# Mutational analysis of an antibody Fv against CyaY

The target was the gammaproteobacterial iron-sulfur cluster assembly protein CyaY: MKDHEYHALVDAFFQYVEDTIDESYPDIDCERAGGILTLVFENKTKVILNKQEPLHQIWVATRENGYHFELQGEQWTDNRFGLEIKALLGKACSDQSGEPVTFP

The starting binder was an antibody Fv: VH: EVQLVQSGAEVKKPGSSVKVSCKASGYTFTSYFMHWVRQAPGQGLEWIGEIYPKKDYTKYNQKFKDRATLTVDKSTSTAYMELSSLRSEDTAVYYCARLPHYDLFDDEDVWGQGTLVTVSS VL: DIQMTQSPSSVSASVGDRVTITCKASQSINKYLAWYQQKPGKSPKLLIYKVGNLQSGVPSRFSDSGSGTDFTLTISSLQPEDFATYFCQQELLPPATFGGGTKVEIK

In silico complex, binder last:
């Protein structure tokens, strides 16, 4: 995968996450800067999605853990646990917000 | 077995530049971020930036962005930090390091022995 | 940038004492905090990462706690080799930022 293809895919995914949060979860704030997407919850905890261009990965830091997602086919999966990124984000956002959050 | 060995101490005049080397051994040099951190006398640690040797990818602390340059020589497994327009407040020990930064996989640290850079007129 | 405020700046203590060091972040860093030990003339050495994860070879007398903004390093029974300076570091966002350090000295 070329670097520009990586950026196109990740920018589209970050936009999808932002749009989902902005449309359906107004108590969660999104901040986007410099290849980092930060979700900020009312309790001031964070979920951070960070581009790791040299590795073609998305790094996600939740309140409890960090994850490294690689593109496997059409899905971003964590290379240690095999978790799919939308399922992980849904769980982390639900836990940190106190409301059910999903990324369909 | 994993080691980072830095170049020797340097004495510099204000306005000049310094280039510190860091030779890695005992691991796959191109597969890990290399960080640079400095420590002024009696002060804490200050992160300068990072480089990923495989892609020559760099990221800098904004404070140093205009004066610091991080490079590597993959053939010798050596990282370099160059700091230009030196001032007396740049007097510090400069470290290269692998750090556990945002990353559960990099739960180990490896530090060079440090390079004292003294800037005096 | 995330600023790290560390206290106290120094502690005078005896072998066998319990030593507690605190670190406060200017904003939430979840659990992404590391503790380092540095002896005079030596480079820093990682003790604990991501709150609660002791580095291999670090004695069990070292522990930490905290989440959010307030964090604590504890040495339960100080040993002669523990006289050193200790630093916290936030691991969440660049630039990496460090606390000012706490020097643990023999009384």
């Amino acid at each position: 995968m070329k670097d520009h293809e990586y950026h196109a895919l990740v920018d589209a995914f970050f936009q999808y996450v932002e749009d989902t949060i902005d449309e359906s979860y107004p108590d969660i704030d999104c901040e986007r800067a410099g290849g980092i997407l930060t979700l900020v919850f009312e309790n001031k905890t964070k979920v951070i999605l960070n581009k790791q261009e040299p590795l073609h990965q998305i790094w996600v830091a939740t309140r409890e853990n960090g994850y490294h997602f690689e593109l496997q086919g059409e899905q971003w999966t964590d290379n240690r646990f095999g978790l799919e990124i939308k399922a992980l984000l849904g769980k982390a956002c639900s836990d940190q917000s106190g409301e059910p959050v999903t990324f369909p | 077995e994993v080691q980072l060995v830095q170049s020797g101490a340097e004495v510099k005049k204000p306005g000049s530049s310094v280039k510190v080397s860091c030779k890695a051994s005992g691991y796959t040099f191109t597969s890990y971020f290399m960080h640079w951190v400095r420590q002024a006398p009696g002060q804490g640690l200050e992160w300068i930036g990072e480089i990923y040797p495989k892609k020559d990818y760099t990221k800098y602390n904004q404070k140093f962005k205009d004066r610091a340059t991080l490079t590597v020589d993959k053939s010798t497994s050596t990282a370099y930090m160059e700091l230009s327009s030196l001032r007396s407040e740049d007097t510090a020990v400069y470290y290269c390091a692998r750090l556990p930064h945002y990353d559960l996989f990099d739960d180990e640290d490896v530090w060079g022995q440090g390079t004292l850079v003294t800037v005096s007129s | 940038d995330i600023q790290m405020t560390q206290s106290p700046s120094s502690v005078s203590a005896s072998v066998g004492d319990r030593v507690t060091i605190t670190c406060k972040a200017s904003q939430s860093i979840n659990k992404y905090l590391a503790w380092y030990q540095q002896k005079p003339g030596k480079s820093p050495k990682l003790l604990i990462y991501k709150v609660g994860n002791l580095q291999s070879g670090v004695p069990s007398r070292f522990s930490d706690s905290g989440s959010g903004t307030d964090f604590t390093l504890t040495i339960s029974s100080l040993q002669p080799e523990d006289f050193a300076t200790y630093f916290c570091q936030q691991e969440l966002l660049p630039p990496a930022t460090f606390g000012g350090g706490t020097k643990v000295e023999i009384k």

Binder residues are marked HC (heavy chain) or LC (light chain) and numbered sequentially along each chain, not by an antibody scheme. Residues without a chain label belong to CyaY. Every structure and every effect on binding described here was predicted by computation, and none was measured.

The site centred on strands bearing I36, K46, I48, N50, Q52, W59, A61 and H68. Around them lay the helical residues D3 and E53 to L55, a loop from T62 to N65, and R80 in another loop. Each variant was compared with its parent, the best design at that point.

## HC F105N

The predicted effect of HC F105N, in CDR-H3, was negative. The phenylalanine had rested against H68, N79 and R80, whereas the variant could not be placed reliably on CyaY. A small amide probably could not replace the broad face that a ring offers to histidine and arginine.

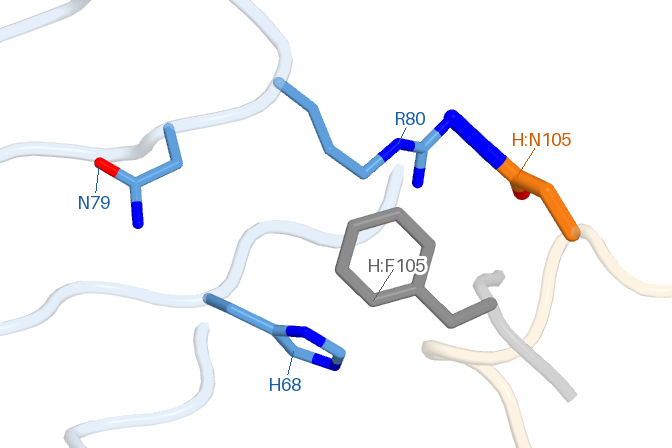
HC F105N is shown with the old side chain in gray, the new one in orange, and target residues H68, N79 and R80 in blue. These views use one predicted model apiece and draw its polar contacts as dashes; the text follows the consensus of the predictions, so the two can differ.

## HC L104Y

At the neighbouring position, HC L104Y also had a negative predicted effect. The leucine had lain against R80. Tyrosine may have been too bulky or rigid for that space, although the variant gave no dependable binding geometry in which to check this.

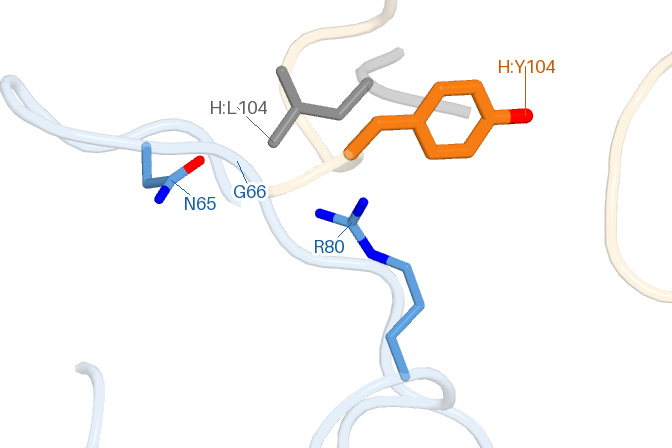
HC L104Y is shown with target residues N65, G66 and R80.

## LC Y32N

For LC Y32N, in CDR-L1, the predicted effect was strongly negative. The tyrosine had contacted A61 and hydrogen-bonded to the backbone of T62 and N65. The variant's placement was uncertain, and asparagine, though able to form hydrogen bonds, was presumably too short to reach the same partners.

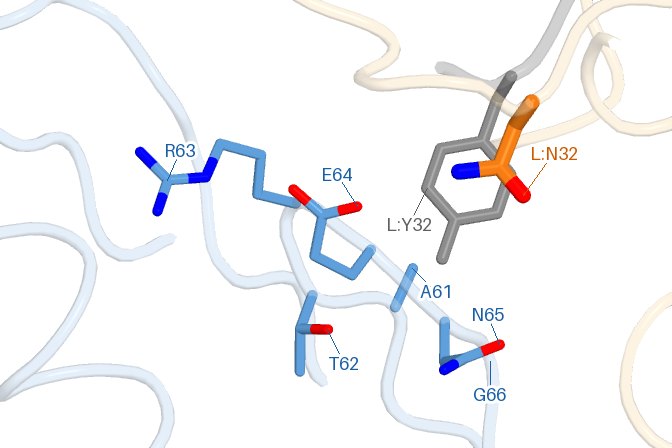
LC Y32N is overlaid on the parent's pose, beside target residues A61 to G66.

## HC F105D

Introducing an acid with HC F105D gave a negative predicted effect. The ring that had met H68, N79 and R80 was gone, and no reliable complex emerged. Aspartate could in principle pair with R80, but this result and that for asparagine suggested that a large nonpolar surface was more useful here.

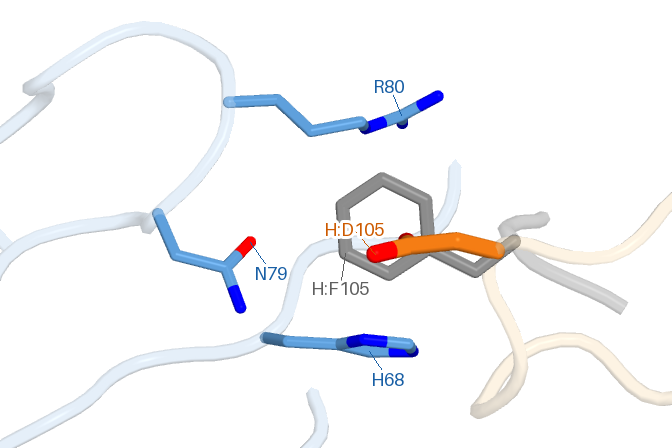
HC F105D is overlaid on the parent's pose, beside target residues H68, N79 and R80.

## HC H101E + LC E91G

Together, HC H101E in CDR-H3 and LC E91G in CDR-L3 had a strongly positive predicted effect. The histidine had only grazed W59, while the glutamate packed against it. LC position 91 made no persistent target contact before or after. Elsewhere, HC F33 gained contact with P54, and HC D103 lost contact with W59.

Closer packing on the tryptophan may have helped, as may removing a charge or freeing the backbone in CDR-L3, but neither mutation was tested alone. Both were carried forward in the new parent.

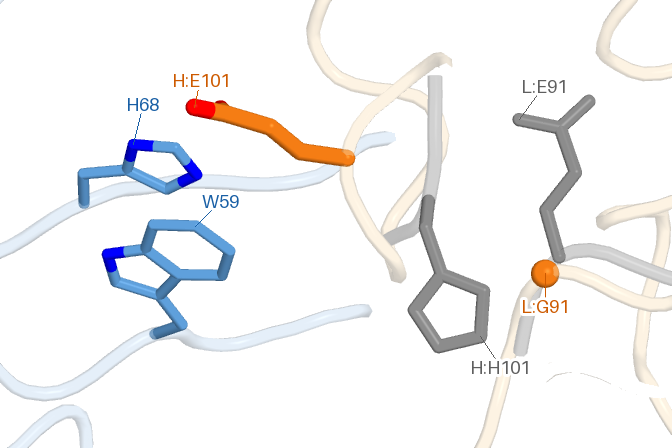
HC H101E + LC E91G is shown with target residues W59 and H68.

## LC L92V

The predicted effect of LC L92V, in CDR-L3, was positive. Valine kept the leucine's hydrophobic contact with I48. Meanwhile HC L104 gained packing against H68 and LC S28 against K46, while LC L93 lost its contact with I36. The shorter side chain may have let the Fv settle differently on the strands. This mutation joined the previous two in the parent.

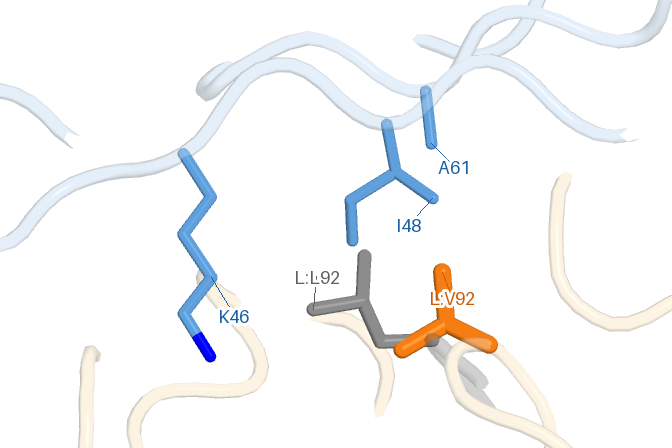
LC L92V is shown with target residues K46, I48 and A61.

## LC N30Y

LC N30Y, in CDR-L1, produced a large negative predicted effect. The asparagine had hydrogen-bonded to the backbone of K46 and T62 while lying against K46 and R63. With tyrosine, the binding geometry was unresolved, plausibly because a ring could not fit so close to the target's main chain.

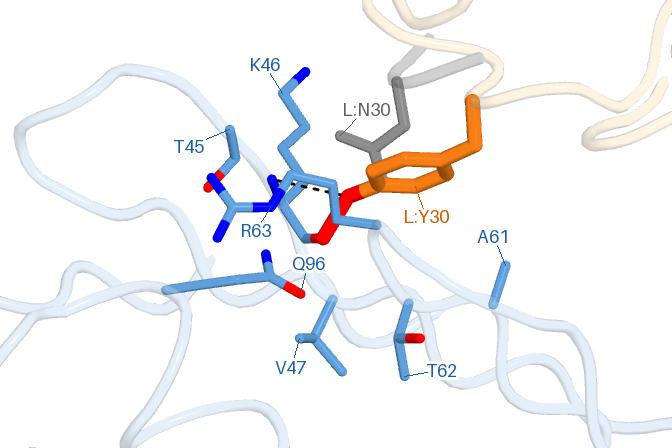
LC N30Y is shown with target residues including K46, T62 and R63.

## LC S28E

In the same loop, the predicted effect of LC S28E was strongly negative. Glutamate packed along K44, T45 and K46 and retained the main-chain hydrogen bond to K46, but the serine's bond to the K44 backbone disappeared. The salt bridge from LC K31 to E64 and the contact of HC L104 with H68 were also lost, although HC F105 gained packing against R80.

Despite the nearby lysines, the acid formed no salt bridge. The added packing apparently did not repay the lost polar contacts.

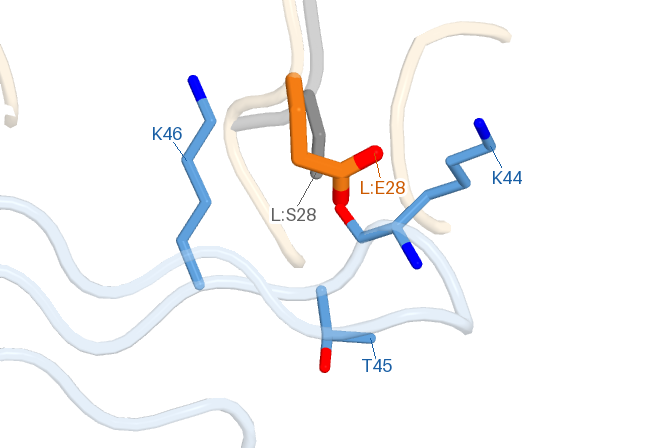
LC S28E is shown with target residues K44, T45 and K46.

## LC N30Q

LC N30Q lengthened the side chain by one methylene, and its predicted effect was strongly negative. Glutamine preserved the bonds to the K46 and T62 backbone but no longer touched R63. LC S28 lost its bond to K44, and HC L104 left H68 and R80 as HC F105 took up contact with R80. The longer amide may have satisfied the same partners only by displacing its surroundings.

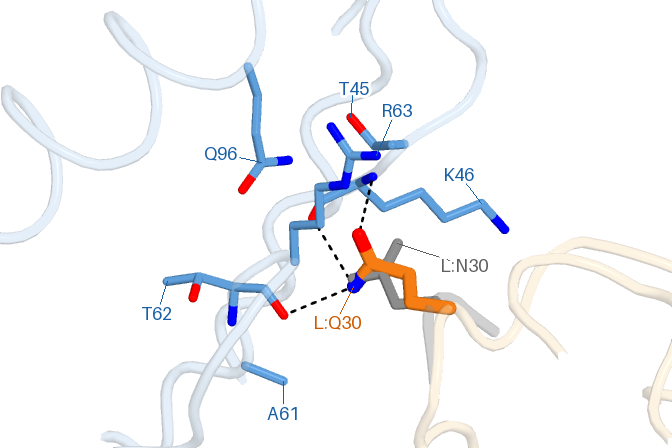
LC N30Q is shown with target residues including K46, T62 and R63.

## HC K55M

A strongly negative predicted effect followed HC K55M, in CDR-H2. The lysine had formed a salt bridge with D3, hydrogen-bonded to H56 and lain against P54. The variant could not be positioned with confidence. Because methionine is similarly long and flexible, the missing charged amine was the likely cause.

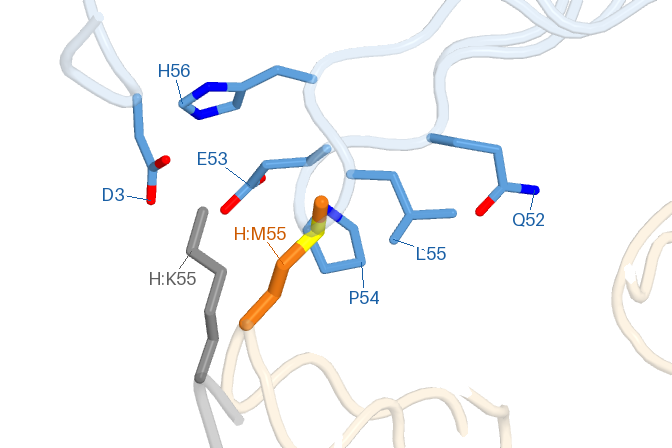
HC K55M is overlaid on the parent's pose, near target residues D3, P54 and H56.

## HC K55Y + HC D103N

Combining HC K55Y with HC D103N had a strongly negative predicted effect. The pair removed the lysine that engaged D3, P54 and H56, and neutralised a CDR-H3 aspartate that had touched G66 and hydrogen-bonded to H68. No trustworthy complex resulted. Given the methionine variant, losing the lysine could have sufficed, so the contribution of HC D103N remained unknown.

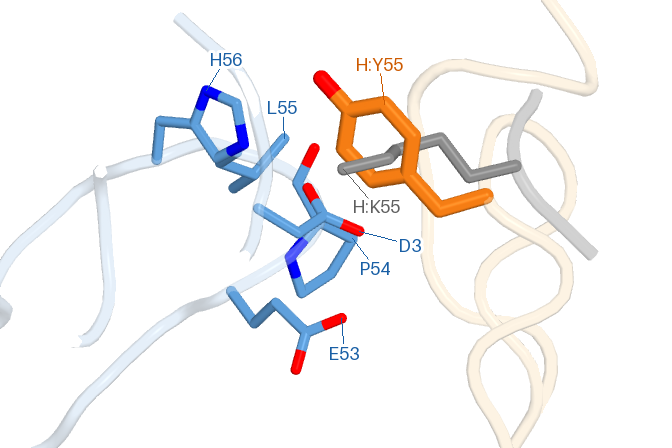
HC K55Y is overlaid on the parent's pose, near target residues D3, P54 and H56.

## LC K31H

With LC K31H, in CDR-L1, the predicted effect was strongly negative. The lysine had held E64 through both a salt bridge and a bond to its backbone. Histidine still touched E64 but bonded to the R63 backbone instead. HC L104 again left H68 and R80, and HC F105 met R80. Shorter and mostly neutral, histidine was probably a poor partner for this acidic loop residue.

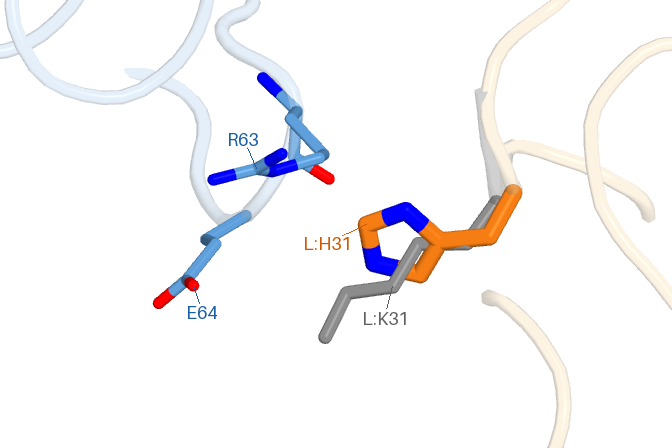
LC K31H is shown with target residues R63 and E64.

## HC Y57H + LC Y32F

The predicted effect of HC Y57H + LC Y32F was large and negative. In CDR-H2, histidine kept the contact with P54 but lost that with E53. In CDR-L1, phenylalanine lay against A61 and N65 but, lacking a hydroxyl, made no bonds to the T62 and N65 backbone. HC L104 ceded its packing against H68 and R80 to HC D103 and HC F105, respectively. The lost hydrogen bonds offered a plausible explanation, though the two mutations were not separated.

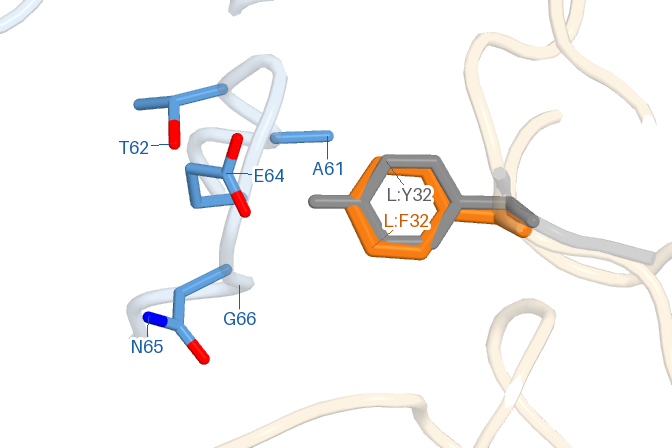
LC Y32F is shown with target residues including A61, T62 and N65.

## HC F105Q + LC Y32N

HC F105Q + LC Y32N was strongly negative in its predicted effect. In this parent HC F105 only brushed R80, whereas LC Y32 still engaged A61, T62 and N65. The variant had no well-defined placement. LC Y32N alone had been very costly in the starting design and may have accounted for much of this result.

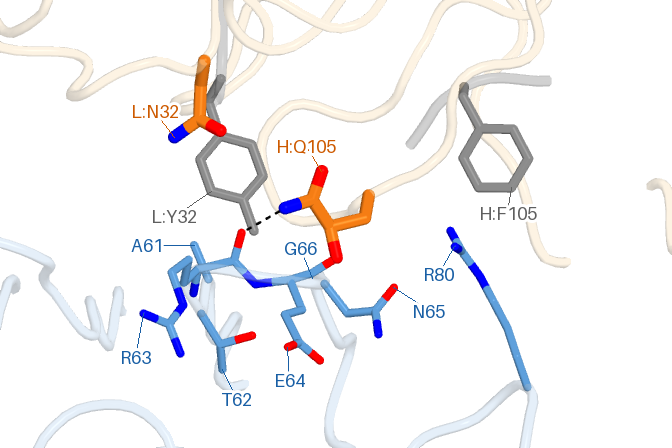
HC F105Q + LC Y32N is shown with target residues A61 to G66 and R80.

## HC L104M + LC N30Y

Pairing HC L104M with LC N30Y gave a strongly negative predicted effect. The leucine had contacted H68 and R80, and the asparagine had bridged the backbone of K46 and T62. As with LC N30Y alone, the complex was uncertain, so little could be inferred about the methionine.

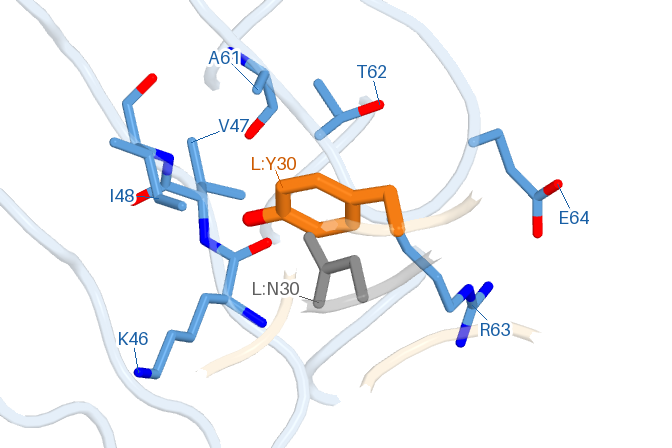
LC N30Y is overlaid on the parent's pose, near target residues K46, T62 and R63.

## HC Y102G

Removing a CDR-H3 side chain through HC Y102G had a strongly negative predicted effect. The tyrosine had rested on W59, and the variant found no reliable orientation. Glycine offered no side chain to cover the indole and may also have made the loop too flexible.

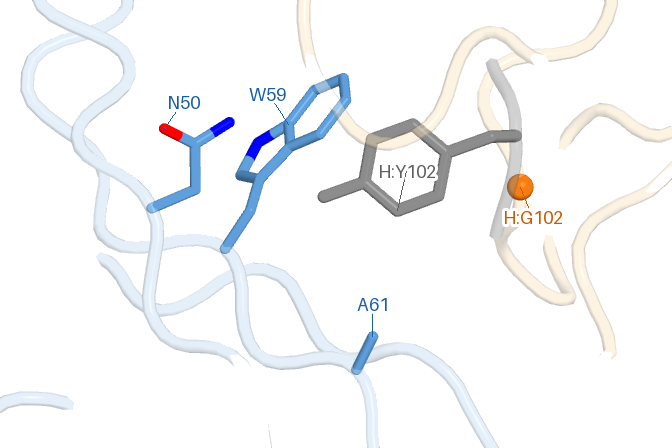
HC Y102G is shown with target residues N50, W59 and A61.

## LC N30W + LC L93D

For LC N30W + LC L93D, the predicted effect was strongly negative. A bulky ring replaced the amide that bonded to K46 and T62, and a charge replaced the CDR-L3 leucine lying against I48. Either crowding or a carboxylate on a hydrophobic surface could have been responsible, and the modelled complex was too uncertain to distinguish them.

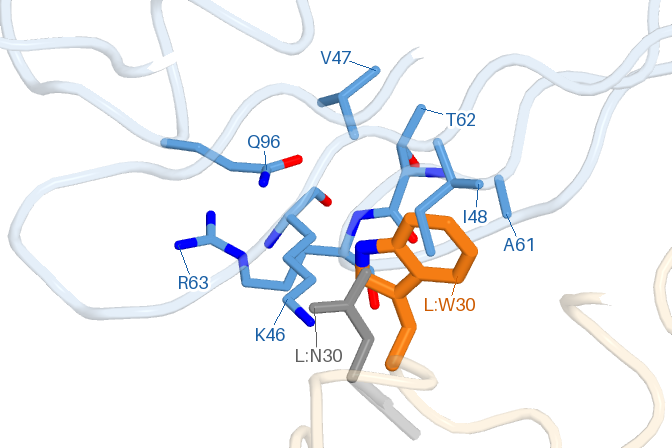
LC N30W is overlaid on the parent's pose, near target residues K46, I48, T62 and R63.

## HC Y102Q

HC Y102Q had a positive predicted effect and was retained. Glutamine kept the packing against W59 and added hydrogen bonds to N50 and Q52. Read alongside the glycine variant, this suggested that the position needed a side chain reaching W59, though not necessarily an aromatic one.

HC L104 lost contact with H68 and R80, while HC F105 gained R80. The same exchange had accompanied several negative variants, so it was by itself a poor guide to the outcome.

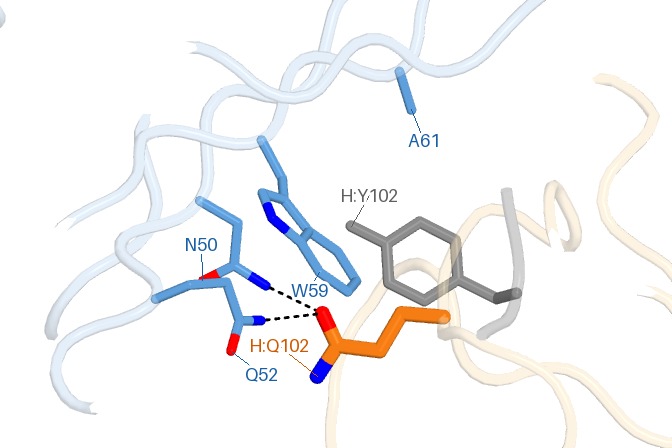
HC Y102Q is shown with target residues N50, Q52, W59 and A61.

## The resulting design and the preferences of the site

The best design carried HC H101E + HC Y102Q + LC E91G + LC L92V. Relative to the start, the predicted effect was strongly positive, and the interface was modelled with confidence.

Its sequence was: VH: EVQLVQSGAEVKKPGSSVKVSCKASGYTFTSYFMHWVRQAPGQGLEWIGEIYPKKDYTKYNQKFKDRATLTVDKSTSTAYMELSSLRSEDTAVYYCARLPEQDLFDDEDVWGQGTLVTVSS VL: DIQMTQSPSSVSASVGDRVTITCKASQSINKYLAWYQQKPGKSPKLLIYKVGNLQSGVPSRFSDSGSGTDFTLTISSLQPEDFATYFCQQGVLPPATFGGGTKVEIK

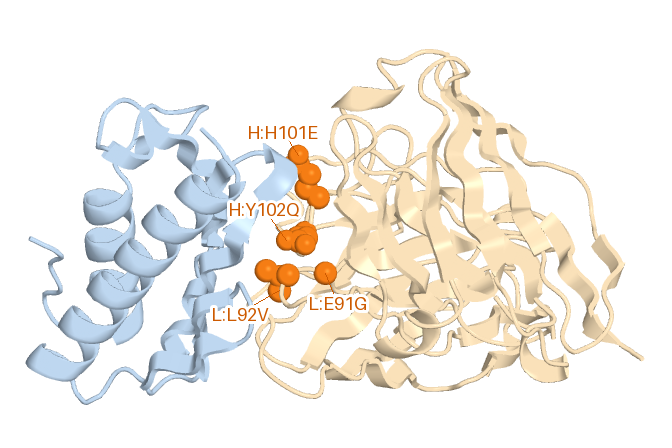
The whole final complex is shown with CyaY in pale blue, the Fv in pale orange and the mutated side chains as orange spheres.

In CDR-L1, the predictions favored precisely sized polar groups facing the target's backbone: LC S28 at K44, LC N30 at K46 and T62, and LC Y32 at T62 and N65. They also favored lysines opposite the target's acids, with LC K31 at E64 and HC K55 at D3. Aliphatic LC V92 and LC L93 covered I48, while aromatic HC F33, HC Y52 and HC Y57 surrounded P54, although several of these positions were never varied alone.

In CDR-H3, the preferred design packed HC E101 and HC Q102 against W59, with the glutamine also bonding to N50 and Q52, and kept the ring of HC F105 near R80. The evidence for HC E101 applied only in combination with LC G91.

The predictions argued against enlarging LC N30, placing glutamate at LC position 28, replacing either salt-bridging lysine or LC Y32, reducing HC position 102 to glycine, and putting small polar residues at HC position 105 or tyrosine at HC position 104. Overall, they favored refining the contacts around W59 and I48 while preserving the salt bridges and the hydrogen bonds to the target's backbone.